# Side-chain swaps in an antibody against a bacterial hydrolase

The target is a bacterial alpha/beta fold hydrolase, possibly just one domain of it: MKEKVVVDKAISLYTESFGDPAHEPIILIMGAMSSAVWWPDEFCSQLAKMGRYVIRYDHRDTGKSTSYEPGQAPYSVEELADDVVRVIDGYGLEAALLQS

The starting binder is an antibody Fv: VH: EVQLVQSGRGLVRPGGSLRLSCAASGFLLRTQSMSWVRQGPGMGLEWVSTINRKGDKTYYVDSVKGRFTISRDNSKDTLFLHMTSLRAEDTAVYYCAKLMVTAAGYKFFTSWGQGTLVTVSS VL: DIVMTQSPSTLSASVGDRVTITCRASQSISDYLAWYQQKPGKAPKLLMYKASTLYTGVPSRFSGSGSGTEFTLTISSLQTDDFATYYCQKSEGVPLTFGPGTKVEIK

The site includes the target's loop P21–E24, helix residues D82, V85, I88 and D89, and the stretch L93–L98, which runs from a loop into a strand. Binder residues carry H: or L: for the heavy or light chain, and target residues have no prefix. Numbering is sequential along each chain.

All structures and binding effects here are inferred by computation, not observed. Each variant is built on, and compared with, the best design so far, called the incumbent.

## 1. H:S33→Y/H:M100→V

Would H:S33→Y/H:M100→V strengthen the binder's grip? No, the predicted grip is far weaker, and no reliable pose emerges.

In CDR-H1, H:S33 hydrogen-bonds to the backbone of E94, while H:M100 in CDR-H3 lies against E24, P25 and A95–L97. Tyrosine may crowd the first spot and valine may fall short in the second, but their effects cannot be separated.

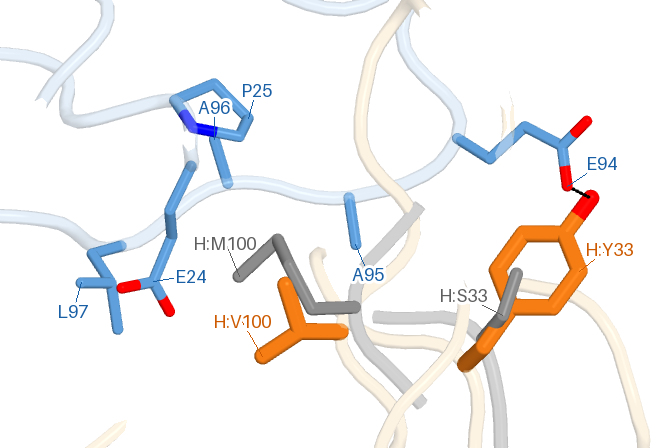
H:S33→Y/H:M100→V near E24, P25 and E94–L97, with old side chains gray, new ones orange and target residues blue. The close-ups each come from a single predicted structure, whose polar contacts are dashed; a bond that most other predictions lack is treated as absent in the text.

## 2. H:Q32→L/L:Y55→F

Does H:Q32→L/L:Y55→F disrupt association with the target? Yes, severely in the prediction, which finds no convincing bound arrangement.

H:Q32 in CDR-H1 hydrogen-bonds to the backbone of A96, and L:Y55 in CDR-L2 both touches and hydrogen-bonds to E24. Each swap removes a polar group, and either or both could be responsible.

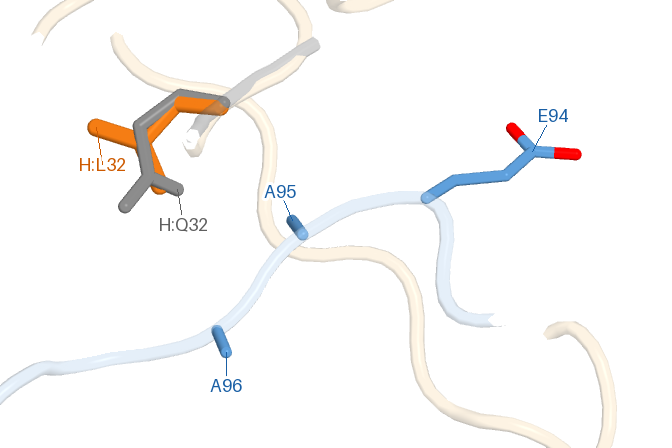
H:Q32→L beside E94, A95 and A96.

## 3. H:R53→K

With H:R53→K, does the binder hold on any differently? Yes, it is predicted to lose hold badly, with no dependable pose.

This CDR-H2 arginine forms a salt bridge with D89, hydrogen-bonds to the backbone of L93 and rests against I88 and E94. Lysine keeps the charge, so charge alone seems insufficient. Arginine's broad, flat guanidinium group probably serves several partners at once.

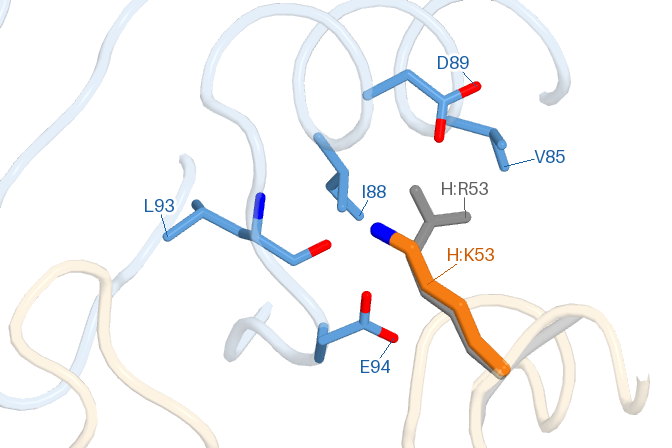
H:R53→K, overlaid on the earlier design's pose, with I88, D89, L93 and E94.

## 4. H:T31→V

Does H:T31→V weaken or strengthen the association? It strengthens the computed association, and this variant becomes the incumbent.

H:T31 in CDR-H1 touches I88 and makes a backbone hydrogen bond with A96. Valine keeps both and adds contact with L98. Exchanging a hydroxyl for a methyl, with little change in shape, likely suits these nonpolar neighbours.

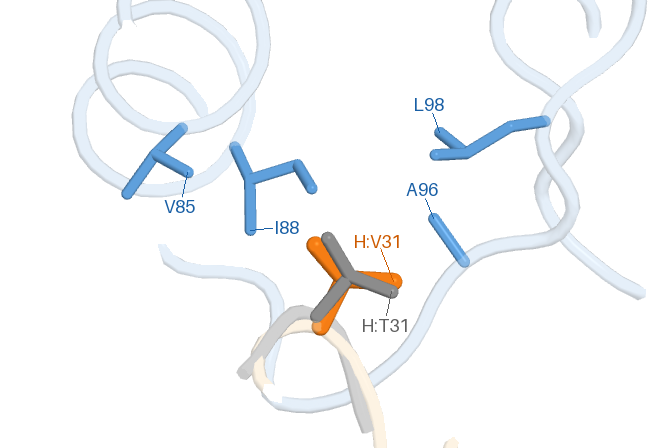
H:T31→V among V85, I88, A96 and L98.

## 5. H:V31→Y

Would H:V31→Y tighten the grip? No, the modelled grip weakens, so valine stays.

Tyrosine retains valine's contacts and reaches V84, while H:A103 gains contact with Y53. However, H:L28 comes away from L98. The large ring may unsettle the surrounding CDR-H1 packing, costing more than its reach earns.

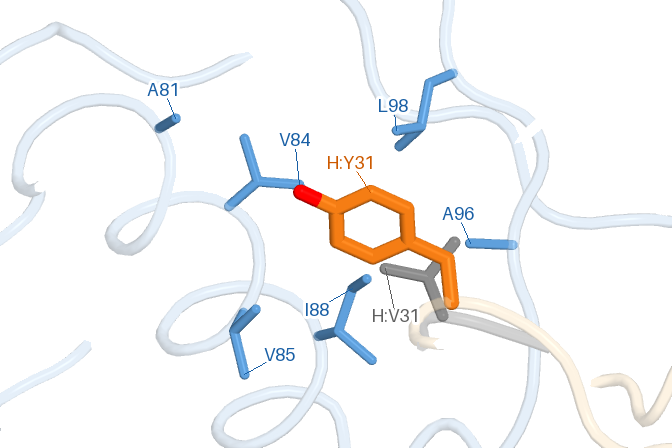
H:V31→Y near V84, I88, A96 and L98.

## 6. H:L28→F/H:T102→I

Does H:L28→F/H:T102→I disrupt association? Yes, predicted association suffers greatly, and the pose becomes uncertain.

In the incumbent, H:L28 of CDR-H1 leans on L98, and H:T102 of CDR-H3 sits against A22 and H23. Both replacements are bulkier and might not fit, though this pairing cannot show which matters more.

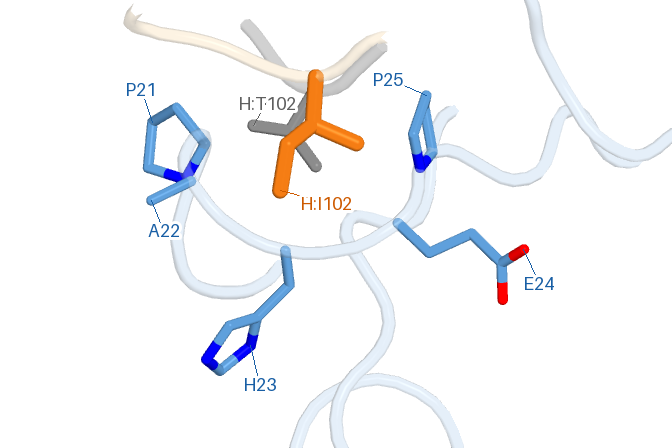
H:T102→I beside the target's P21–P25.

## 7. H:V31→Y/H:Q32→N

Does the binder hold on differently with H:V31→Y/H:Q32→N? Yes, its predicted hold is far poorer.

Tyrosine again spreads across the helix, now including V85, and H:L28 again loses L98. Asparagine, shorter than glutamine, gives up the hydrogen bond to A96 and only grazes E94–A96. Since tyrosine alone costs less, asparagine appears to add harm in this setting.

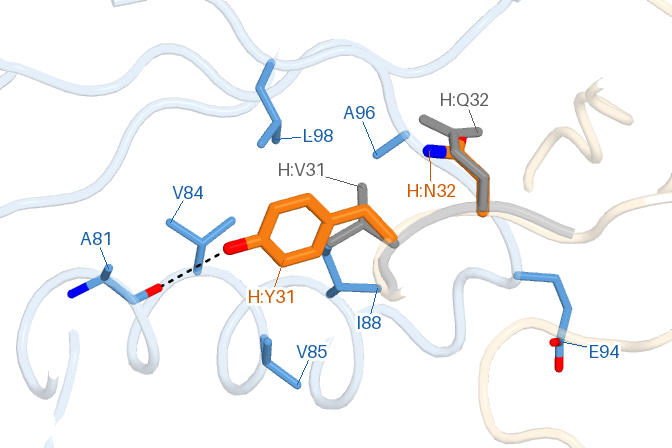
H:V31→Y/H:Q32→N with V84, V85, I88, E94, A96 and L98.

## 8. H:R30→K/H:V101→I

Does H:R30→K/H:V101→I weaken or strengthen the association? The prediction is that it strengthens it, and both swaps enter the incumbent.

In CDR-H1, lysine preserves arginine's salt bridge with D82. In CDR-H3, isoleucine rests on E94 as valine does. The unchanged contacts do not explain the gain, and neither swap can be credited alone.

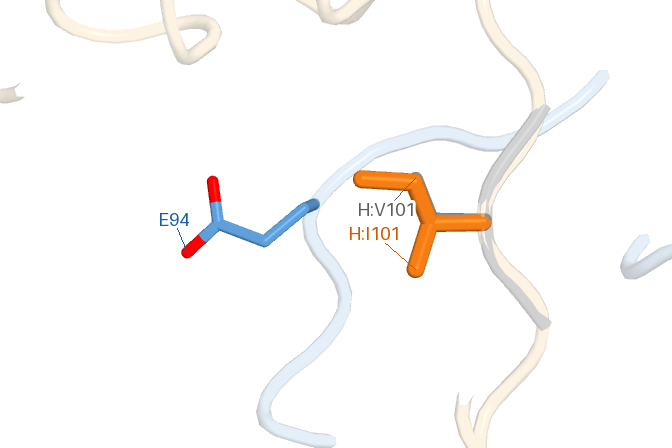
H:V101→I next to E94.

## 9. H:L28→F

Would H:L28→F by itself strengthen the grip? No, the computed grip is weaker, and leucine remains.

Leucine nestles against L98, whereas phenylalanine hardly meets it. Both are hydrophobic, so shape is the likely problem. The loss is milder than in variant 6, hinting that H:T102→I contributes there, although the incumbents differ.

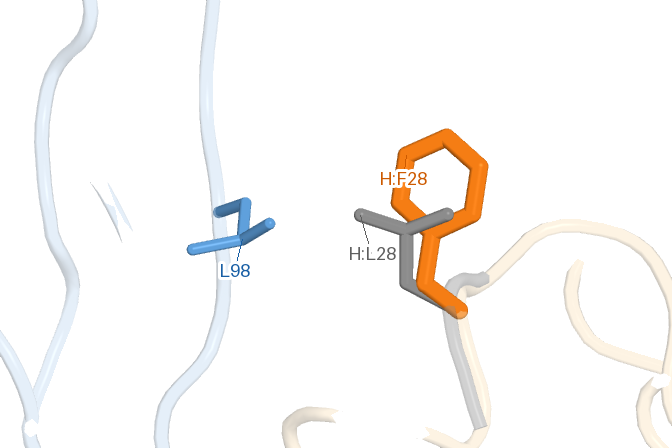
H:L28→F beside L98.

## 10. H:F108→Y

Does H:F108→Y disrupt association? Yes, association is predicted to decline.

This CDR-H3 phenylalanine only brushes E24. Tyrosine hydrogen-bonds to it, and H:T102 gains a bond to the backbone of A22. Meanwhile, L:Y49 in the framework loses contact with H23, and L:K50 in CDR-L2 loses A22. The new bonds apparently do not repay the lost light-chain packing.

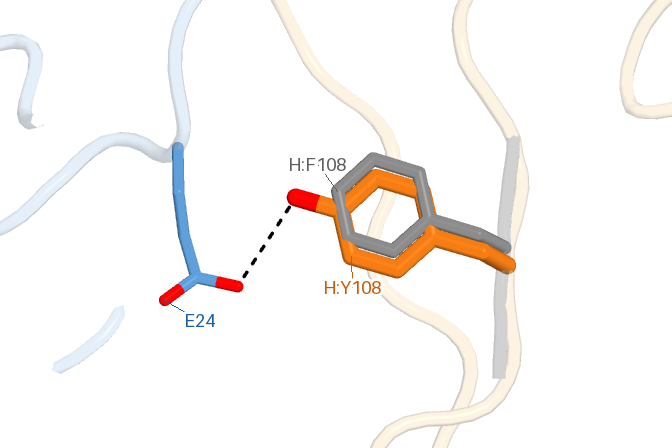
H:F108→Y next to E24.

## 11. H:A104→L

Does the binder hold on any differently with H:A104→L? Yes, it is expected to hold better, making this variant the incumbent.

Alanine at this CDR-H3 position touches only A22, while leucine covers P21 as well. The longer side chain plausibly buries more of the loop's nonpolar surface, at no cost to the existing contact.

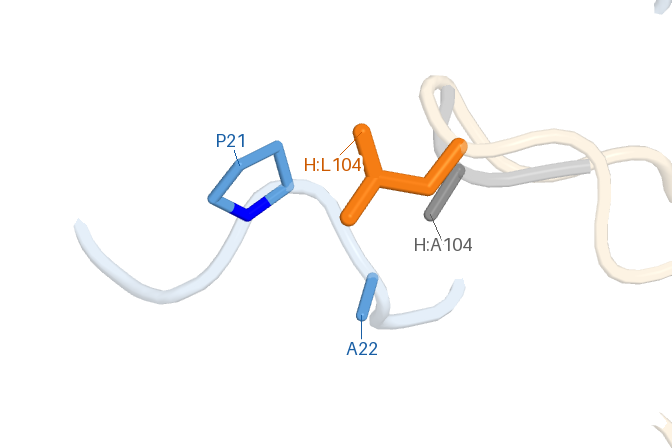
H:A104→L against P21 and A22.

## 12. H:Q32→R/H:Y106→F

Does H:Q32→R/H:Y106→F weaken or strengthen the association? It greatly weakens the modelled association.

Arginine lies against A95 and lacks glutamine's hydrogen bond to A96. In CDR-H3, phenylalanine keeps tyrosine's contact with A22. The visible change is at H:32, where a long, charged side chain may fit poorly, but the missing hydroxyl at H:106 could also matter.

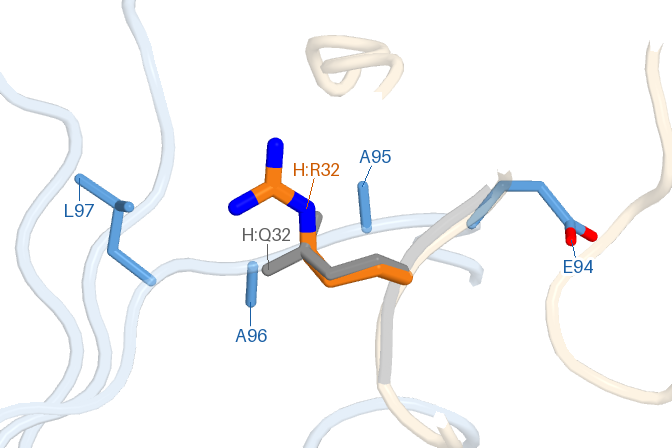
H:Q32→R alongside E94–L97.

## 13. H:T102→P

Would H:T102→P strengthen the grip? No, the predicted grip is much weaker.

Proline keeps threonine's contacts with A22 and H23 and adds P25, while L:Y49 gains a hydrogen bond to the backbone of G51. Yet H:K54 in CDR-H2 loses its salt bridge with D89, H:M100 loses L97, and H:L104 loses P21. Proline's constrained backbone may reshape CDR-H3 and shift how the whole binder sits.

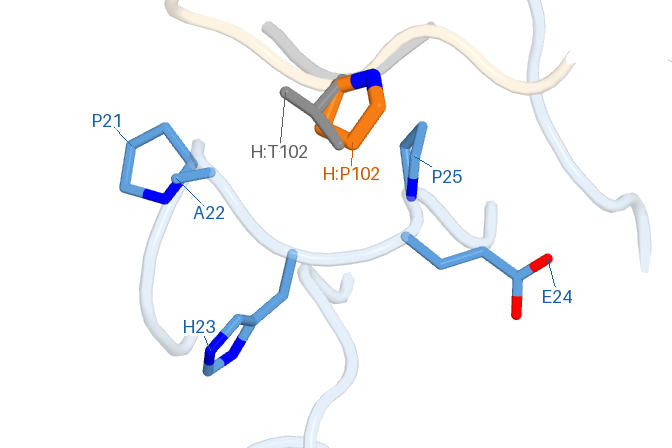
H:T102→P beside A22, H23 and P25.

## 14. H:R53→G/H:I101→V

Does H:R53→G/H:I101→V disrupt association? Yes, the computed association is heavily disrupted.

Glycine makes no lasting contact, forfeiting arginine's interactions with I88, D89, L93 and E94. Valine still touches E94, and H:L104 gains a backbone hydrogen bond with P21. Losing arginine is the likelier cause, given variant 3 and valine's presence in earlier incumbents, though this pair does not isolate it.

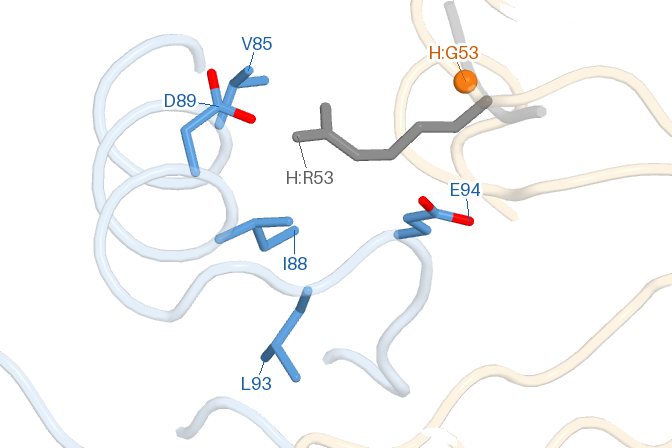
H:R53→G with I88, D89, L93 and E94.

## 15. H:Q32→V

With H:Q32→V, does the binder hold on any differently? Not really; the predicted hold is about the same, and the incumbent keeps glutamine.

Valine trades the hydrogen bond to A96 for packing against A95, while H:L28 loses L98 and H:M100 loses L97. The contacts do not readily explain why this costs so little. Glutamine's bond thus seems dispensable, and its loss alone is unlikely to account for variants 2, 7 and 12.

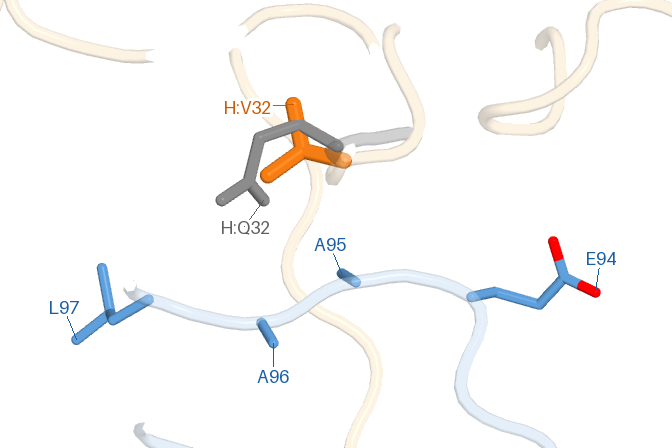
H:Q32→V alongside E94–L97.

## 16. H:V31→Y/H:A103→F

Does H:V31→Y/H:A103→F weaken or strengthen the association? It weakens the predicted association sharply.

Tyrosine reaches V84 and V85, but the backbone bond to A96 disappears and H:L28 again leaves L98. In CDR-H3, phenylalanine keeps alanine's contacts with P21 and Y53 and adds L93, while H:T102 gains a bond to the backbone of A22. Tyrosine is already unfavourable alone, and a second ring may compound the crowding.

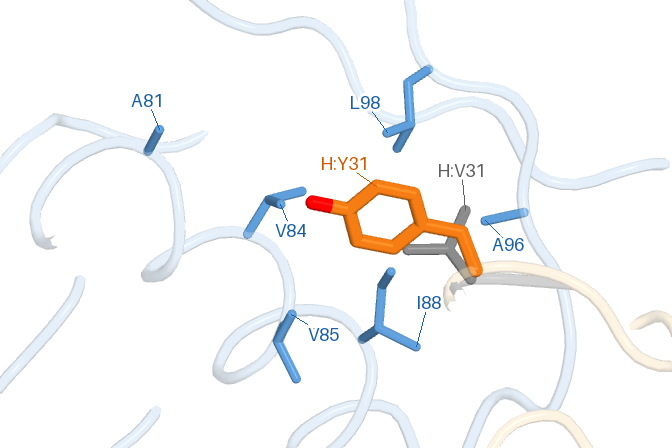
H:V31→Y near V84, V85, I88, A96 and L98.

## The resulting design

The best design is variant 11, carrying H:R30→K/H:T31→V/H:V101→I/H:A104→L: VH: EVQLVQSGRGLVRPGGSLRLSCAASGFLLKVQSMSWVRQGPGMGLEWVSTINRKGDKTYYVDSVKGRFTISRDNSKDTLFLHMTSLRAEDTAVYYCAKLMITALGYKFFTSWGQGTLVTVSS VL: DIVMTQSPSTLSASVGDRVTITCRASQSISDYLAWYQQKPGKAPKLLMYKASTLYTGVPSRFSGSGSGTEFTLTISSLQTDDFATYYCQKSEGVPLTFGPGTKVEIK

It is predicted to bind far better than the starting antibody, with a confidently modelled interface.

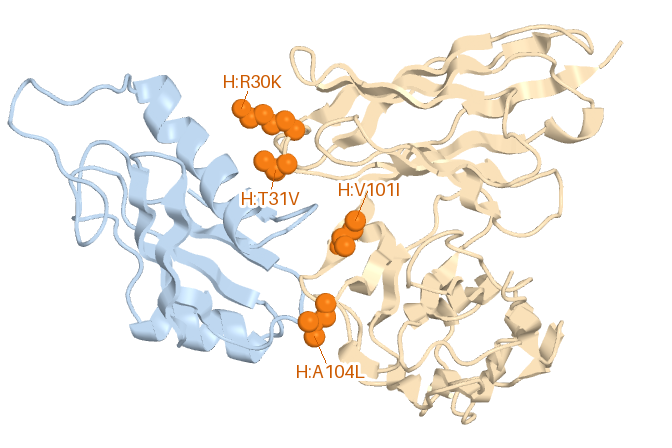
The final complex, with the target pale blue, the binder pale orange and side chains that differ from the start as orange spheres.

## What this target wants

Along the helix, the predictions favor positive side chains facing the acids: H:K30 at D82, and H:R53 and H:K54 at D89. Position H:53 appears to need arginine specifically.

At I88 and L98, they favor compact nonpolar packing from H:V31 and H:L28. Backbone hydrogen bonds from H:V31 and H:S33 secure A96 and E94, with H:I101 and H:M100 lying alongside. Position H:32 accepts glutamine or valine.

At the P21–E24 loop, they favor leucine at H:104, with H:T102, H:A103 and H:Y106 retained. The light chain completes this edge through L:Y49, L:K50 and the hydrogen bond from L:Y55 to E24, though these residues are never tested singly.

The predictions disfavor aromatic rings at H:28 and H:31, proline at H:102 and tyrosine at H:108. An added contact tends to help when it leaves the rest of the interface in place.